Designing a minibinder against an Actinomycetota response regulator

The target is a response regulator from Actinomycetota, or possibly one domain of it.

Target sequence: MPTIFLVADASWVKNDVHAALSLPGYSVHDHEDPRTLTETIAEIGPDLAVIDMQVANMGGMAMARALKEAALASDFPEIPVILLLDRSVDSFLAKRAAADAWVQKPFDAAEIRAAVSSVLTEEPAAGT

Starting binder: QLTKSEKRILKAAKIMLKDIKEYIEYLEKLIENGGGGSDEIKEEYEELVEAFKSLKKFKDMFQ

This is the structural model for those sequences.
Amino acid sequence: MPTIFLVADASWVKNDVHAALSLPGYSVHDHEDPRTLTETIAEIGPDLAVIDMQVANMGGMAMARALKEAALASDFPEIPVILLLDRSVDSFLAKRAAADAWVQKPFDAAEIRAAVSSVLTEEPAAGT
Amino acid sequence: QLTKSEKRILKAAKIMLKDIKEYIEYLEKLIENGGGGSDEIKEEYEELVEAFKSLKKFKDMFQ
């Protein structure tokens, strides 16, 4: 059963992601604190991260990028990152943060499940 | 004082701020050269400026 690392601090985001993913098929672990991000991921070993762009006042893009760079430094295996976006410009930021996928808010369960399925069933695609 | 995790996030935030600033400068030149640009380009510019300010606050949490 895949483990999903959810980085969010807004209650509605946590509730909606849990509702979409907790039954059946996934184990969801919540995280809010940017200060312990990479240590906690290394400890838990999740299969992917879902990160709210807005966490800690737009910290989500920096947190996503930090995970990708920690994997390049061999601190833990690279995992897919899905960013949850608010504004039209956020897709540019998601690309610069090296996110593997993104989902626009507001979202429904099908959108979240599709994004998760897409990053778990494909090899990271060069240039797509 | 900063943990390894905090140092990684600080470095990532600085890189993202540089990327956002470069895009802001690109849009400023586009607006200037196009005689004011479209409302959509100006809205995108304003959103990037706000993203820059917010990410700057996030970065400053670690200093």

All structures and outcomes here are computed from a model's assessment of the interface, not measured.

Design 1. What does R8I, in the binder's first helix, do? Result: It ranks higher than the starting binder and becomes the incumbent. R8 lay against target A70 and formed a salt bridge with target D75. Isoleucine gives up that bridge but covers both A66 and A70, a nonpolar patch that plausibly suits a hydrocarbon side chain better than a long, charged one. Nearby, binder K4 also loses its bridge to D75, while binder T3 and S5 gain contact with target R35.

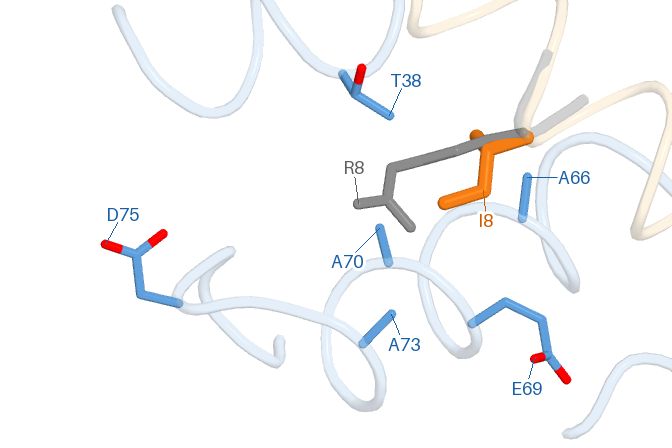
R8I is shown near target A66, A70 and D75, with the old side chain gray, the new one orange and the target's residues blue. Here and below, any dashes link polar atoms that lie close in one sampled model; the text follows the consensus of the predictions, so the two can differ.

Design 2. How does Y23W, farther along the first helix, compare? Result: The modelled interaction gets weaker, so the change is dropped. Tryptophan rests on target F92 just as tyrosine did, and its larger ring finds no new partner. Meanwhile binder L48 loses contact with F92, and binder E47 loses its hydrogen bond to the backbone of target V89. The extra bulk may disturb how the second helix sits.

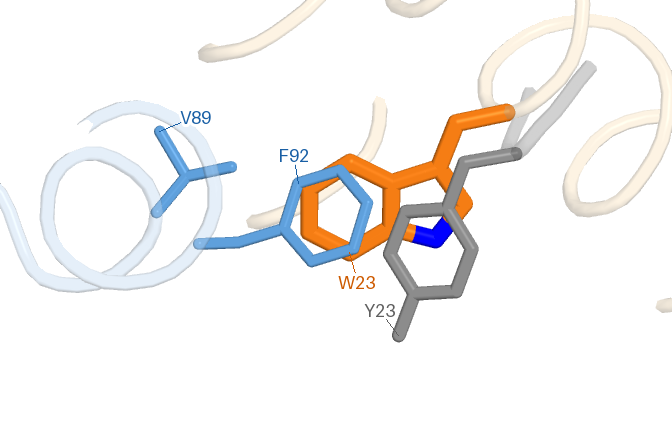
Y23W is shown with target V89 and F92.

Design 3. What happens with T3G/S5R/A12I/A51D? Result: It ranks far lower, and the incumbent stays. The model cannot place this binder with confidence, so only the old contacts offer clues. Binder T3 and S5 hydrogen-bonded to the target's R35 to T38 stretch, A12 sat against target R65 and A66, and A51 grazed target M61, R87 and L93. Lost hydrogen bonds, crowding or a poorly accommodated charge could each contribute, and no single change can be blamed.

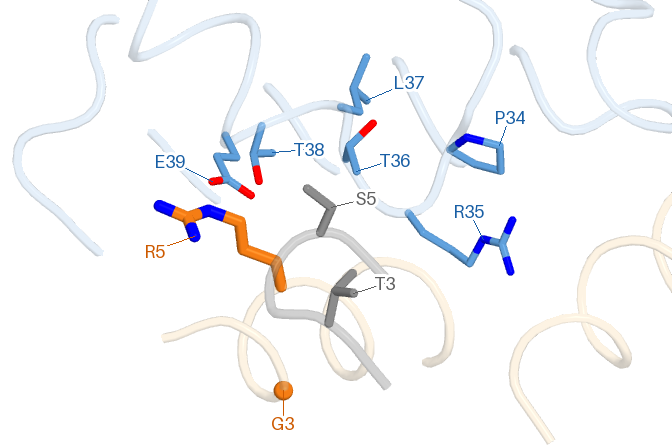
S5R and T3G are shown beside target residues P34 to E39.

Design 4. What about S5E alone? Result: The calculation disfavors it, and serine is kept. Binder S5 nestled against target R35, T36 and L37, hydrogen-bonding to T38 and to the backbone of L37 and T38. Glutamate loses those bonds and lies against target E39, negative charge beside negative charge. A small hydroxyl side chain is well suited to capping the exposed backbone where a target helix begins, and losing that fit probably matters alongside the repulsion.

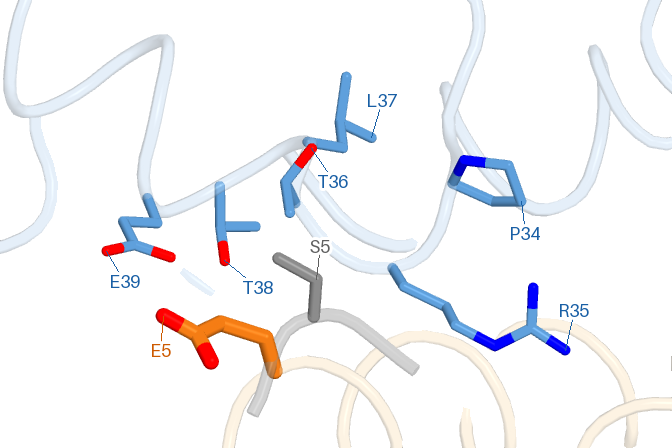
S5E is shown with target R35, L37, T38 and E39.

Design 5. How does K4Q/A12Y/I15R/I20F fare in the first helix? Result: It is far inferior by the score, and none of it is retained. Y12 keeps alanine's contacts with target R65 and A66, adds A62 and hydrogen-bonds to E69. F20 meets target L93 as isoleucine did, while Q4 and R15 find no lasting partner. Binder T3 and S5 lose contacts with target R35. A large ring at position 12 may shift the helix despite its added contacts, but this design does not isolate the cause.

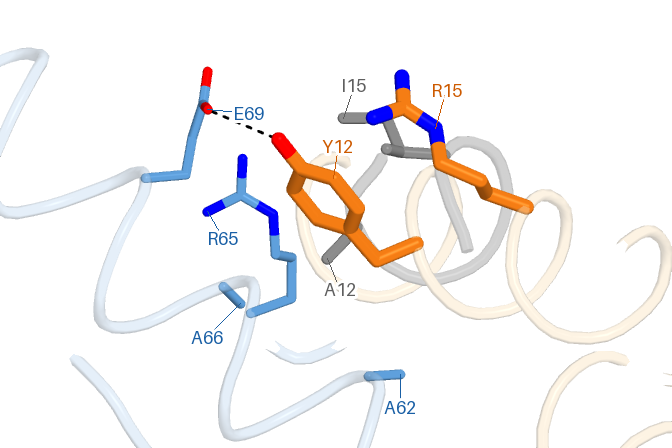
A12Y and I15R are shown with target A62, R65, A66 and E69.

Design 6. What is the effect of A51L in the binder's second helix? Result: It is expected to reduce affinity sharply, so alanine remains. A51 made only glancing contact with target M61, R87 and L93. Leucine reaches target M58, but binder E47, a turn away, loses both its contact with target V89 and its hydrogen bond to that residue's backbone. The likely reading is that this space admits only a small side chain.

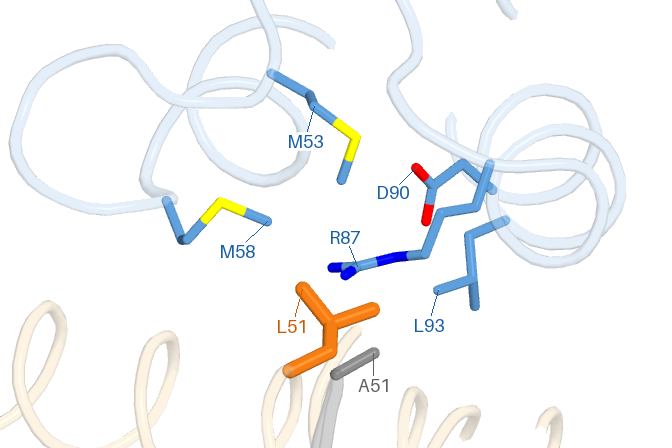
A51L is shown among target M58, R87, D90 and L93.

Design 7. Does the charge reversal K56E matter? Result: The ranking is essentially unchanged, and the incumbent holds. Neither lysine nor glutamate at this second-helix position keeps up any contact with the target, which probably explains why the sign of the charge makes so little difference.

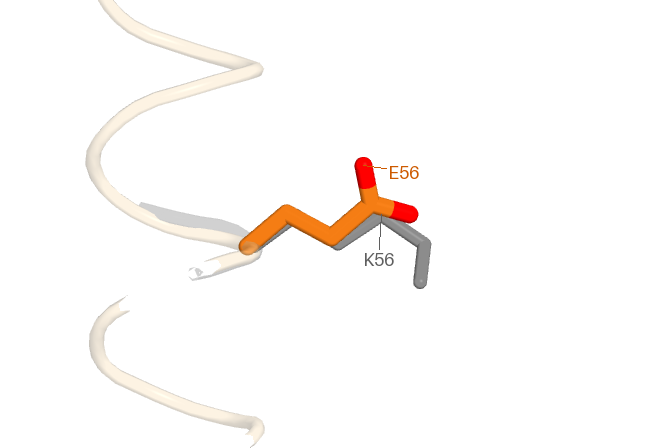
K56E is shown, with no target residue close enough to be drawn.

Design 8. Where does Y23D land? Result: It is about level with the incumbent and is not adopted. Aspartate trades the ring's contact with target F92 for a salt bridge to target R96. Binder D19 switches its own bridge from R96 to target R65, and binder E47 loses its hydrogen bonds to target S88 and V89. Gains and losses may cancel, and position 23 evidently can do without an aromatic ring.

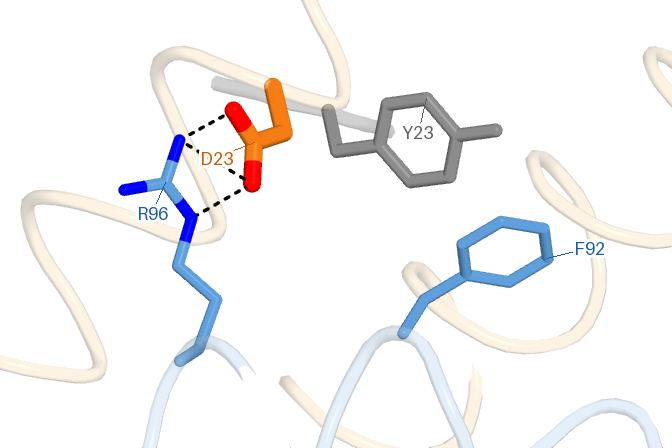
Y23D is shown with target F92 and R96.

Design 9. What follows from D19I in the first helix? Result: The modelled interaction is about as strong as before, and D19 stays. Aspartate both touched target R96 and formed a salt bridge with it, whereas isoleucine keeps only the touch. Nonpolar contact with the arginine may make up for the lost charge pair, or the bridge may have contributed little.

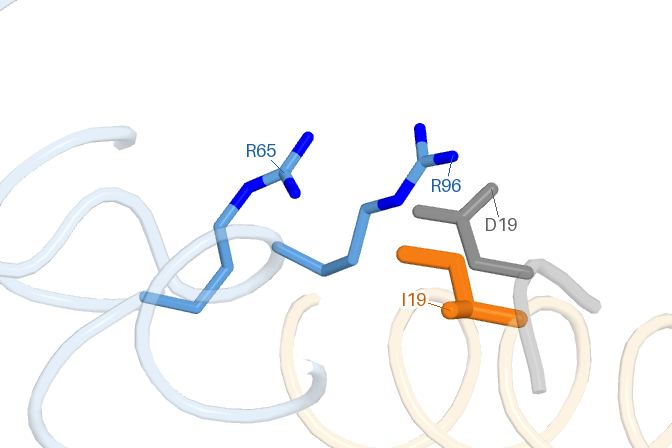
D19I is shown near target R65 and R96.

Design 10. How does S5K/E6L/A13V/E50D perform? Result: It ranks lower and is set aside. K5 lies against target E39 but lacks serine's hydrogen bonds to L37 and T38. L6 still meets target R35, V13 only brushes target A62, and D50 gains a salt bridge with target R87. The effects cannot be separated, but together with S5E this suggests that a long side chain of either charge is a poor substitute for serine.

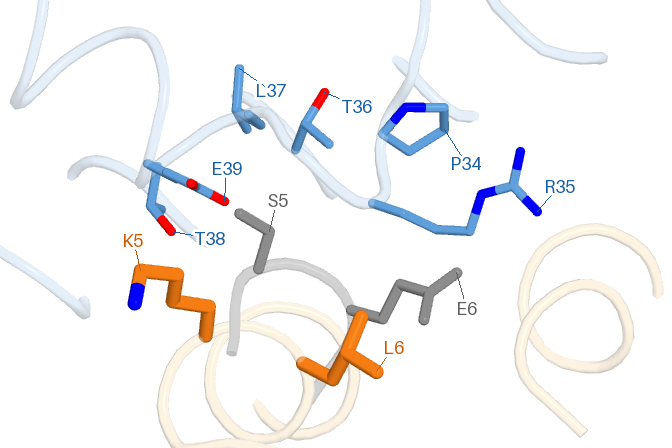
S5K and E6L are shown with target R35, L37, T38 and E39.

Design 11. What does E47N bring to the second helix? Result: The calculation shows no clear preference, leaving the incumbent in place. Glutamate hydrogen-bonded to target S88 and the backbone of V89. Asparagine bonds to target R87 instead and still lies against R87 and V89, although binder L48 loses touch with V89. This site seems to accept a different polar side chain, with or without a charge.

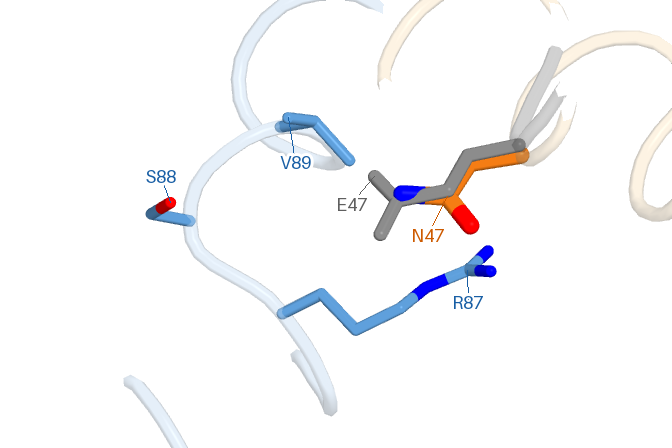
E47N is shown with target R87, S88 and V89.

Design 12. What comes of shortening a first-helix side chain with I9V? Result: It is expected to enhance affinity and becomes the incumbent. Isoleucine touched target P34, L37, M63 and A66, and valine keeps only L37 and A66. Elsewhere, binder F58 gains contact with P34, binder I20 meets target M61, and binder S5 takes over from T3 in hydrogen-bonding to the backbone of target R35. The smaller residue may let its neighbors settle better, though its own contacts do not explain the gain.

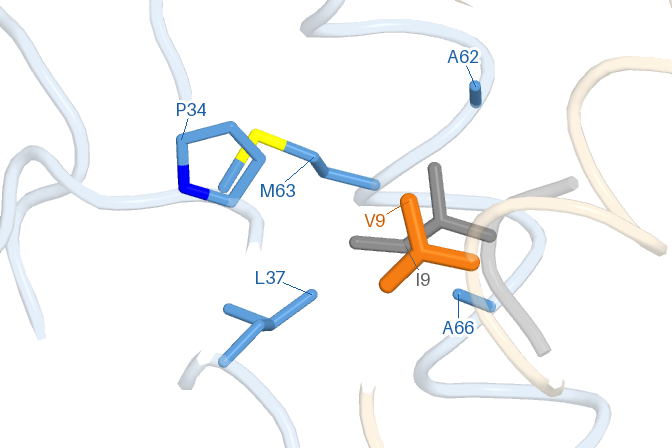
I9V is shown among target P34, L37, M63 and A66.

Design 13. How does Y23R measure up? Result: It ranks about the same, so tyrosine stays. Arginine lies against target F92 in place of the ring, as its long chain and flat charged end allow. Binder K11 gains a salt bridge with target E69, while binder I20 loses target M61. With aspartate also tolerated, position 23 appears fairly indifferent to charge.

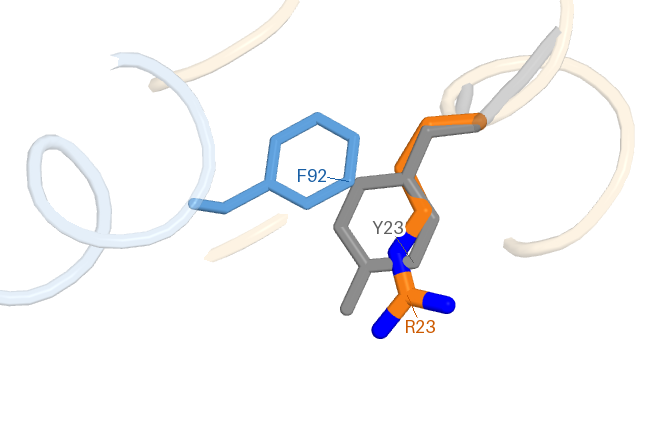
Y23R is shown beside target F92.

Design 14. What does L55V do in the second helix? Result: The modelled interaction gets much weaker, and leucine is kept. L55 pressed against target M61, whereas the shorter valine only skims target M58 and M61. Leucine's reach probably completes a hydrophobic contact that valine leaves open, and valine's lower helix propensity may add to the cost. New contacts from binder K4 to target D75 and binder I15 to target R65 do not compensate.

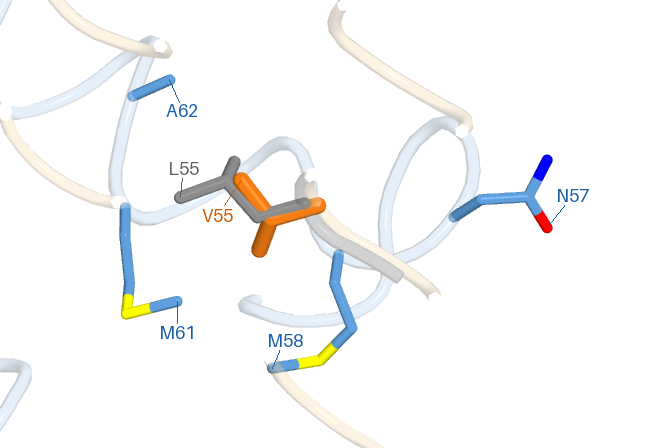
L55V is shown with target M58, M61 and A62.

Design 15. What is the verdict on S5E/I15V/Y23Q/F58M? Result: It is inferior by the score, and the incumbent stands. E5 again gives up serine's hydrogen bonds and sits next to the like-charged target E39. V15 touches target R65, and Q23 retains target F92. Binder M58 keeps phenylalanine's contacts with target P34, A56 and G59 but loses A62. S5E was unfavorable alone and could account for the decline, leaving the other changes unresolved.

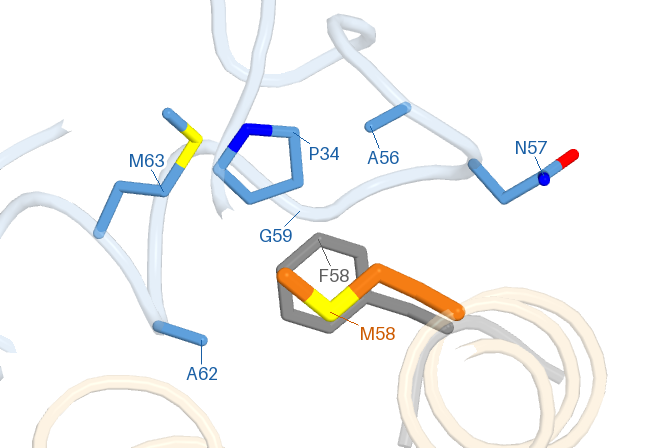
F58M is shown with target P34, A56, G59 and A62.

Design 16. Does I8V make a difference? Result: Predicted affinity hardly moves, and I8 remains. Valine stays against target A66 but no longer reaches A70, while binder E50 gains a salt bridge with target R87. Either branched hydrophobic residue appears adequate for this patch.

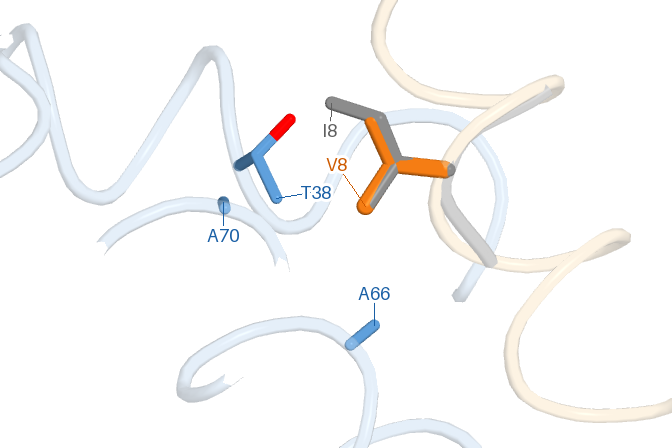
I8V is shown with target T38, A66 and A70.

Design 17. How does D19E/A51S/F52Y/D60K turn out? Result: The calculation favors it, and it becomes the incumbent with all of its changes. The longer E19 preserves the salt bridge to target R96 and also lies along that arginine. S51 hydrogen-bonds to target R87, which alanine only grazed, while remaining small. Positions 52 and 60 stay clear of the target before and after. Binder K11 and I15 also engage target E69, though binder E6 loses a salt bridge to target R35. The new contacts at 19 and 51 are plausible contributors, but neither is tested alone.

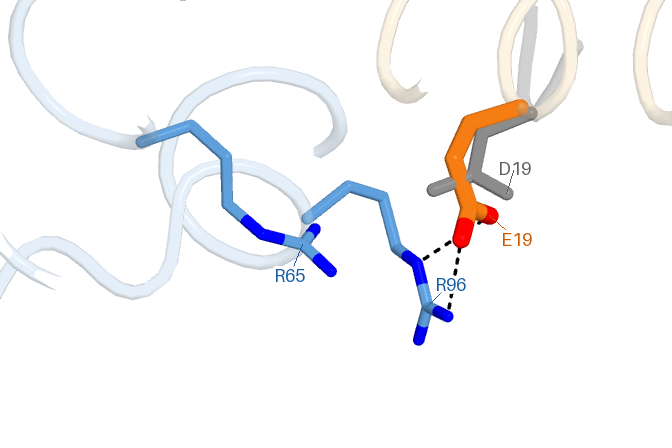
D19E is shown with target R65 and R96.

Design 18. What does E44W do in the second helix? Result: It roughly ties with the incumbent and is not carried forward. Tryptophan keeps glutamate's contact with target V89 and extends to F92. Binder E19 gains a salt bridge to target R65 but lies less closely along R96, and binder K11 loses its bridge to target E69. The extra aromatic contact brings no net benefit, perhaps because of these trades.

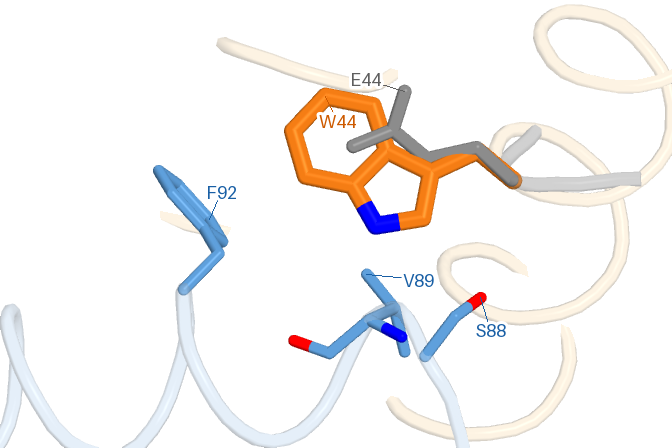
E44W is shown with target S88, V89 and F92.

The best binder overall is design 17, which carries R8I/I9V/D19E/A51S/F52Y/D60K. It ranks far higher than the starting binder, and its interface is predicted with confidence.

Final sequence: QLTKSEKIVLKAAKIMLKEIKEYIEYLEKLIENGGGGSDEIKEEYEELVESYKSLKKFKKMFQ

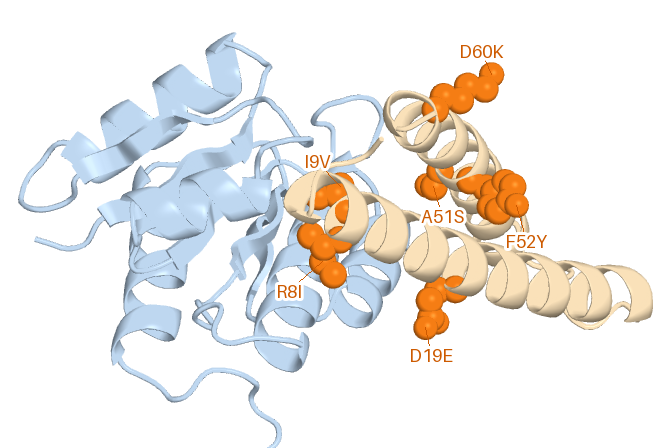
The whole final complex is shown with the target pale blue, the binder pale orange and the side chains that differ from the start as orange spheres.

For this target, the predictions favor a hydrophobic center with carefully sized side chains. In the binder's first helix, they prefer a branched nonpolar residue at position 8, near target A66 and A70, and valine over isoleucine at 9, against target L37. In the second helix, they strongly prefer leucine to valine at 55, against target M61. Binder M16 and I20 also cover target M61, and binder F58 and F62 meet target P34, although none of these is varied alone.

The favored polar contacts come from serine at binder position 5, bonding to target T38 and the nearby backbone, and from a small residue at 51, where serine can bond to target R87. Binder K11, E19 and E50 pair with target E69, R96 and R87 in the final model, but the charge at 19 appears dispensable. Positions 23, 44, 47 and 56 tolerate some variety.

The calculations argue against long charged residues at 5, tryptophan at 23, leucine at 51 and valine at 55. Bulk at 12 is also suspect, though it is tested only alongside other changes. Across these designs, a good fit tends to rank higher than added bulk.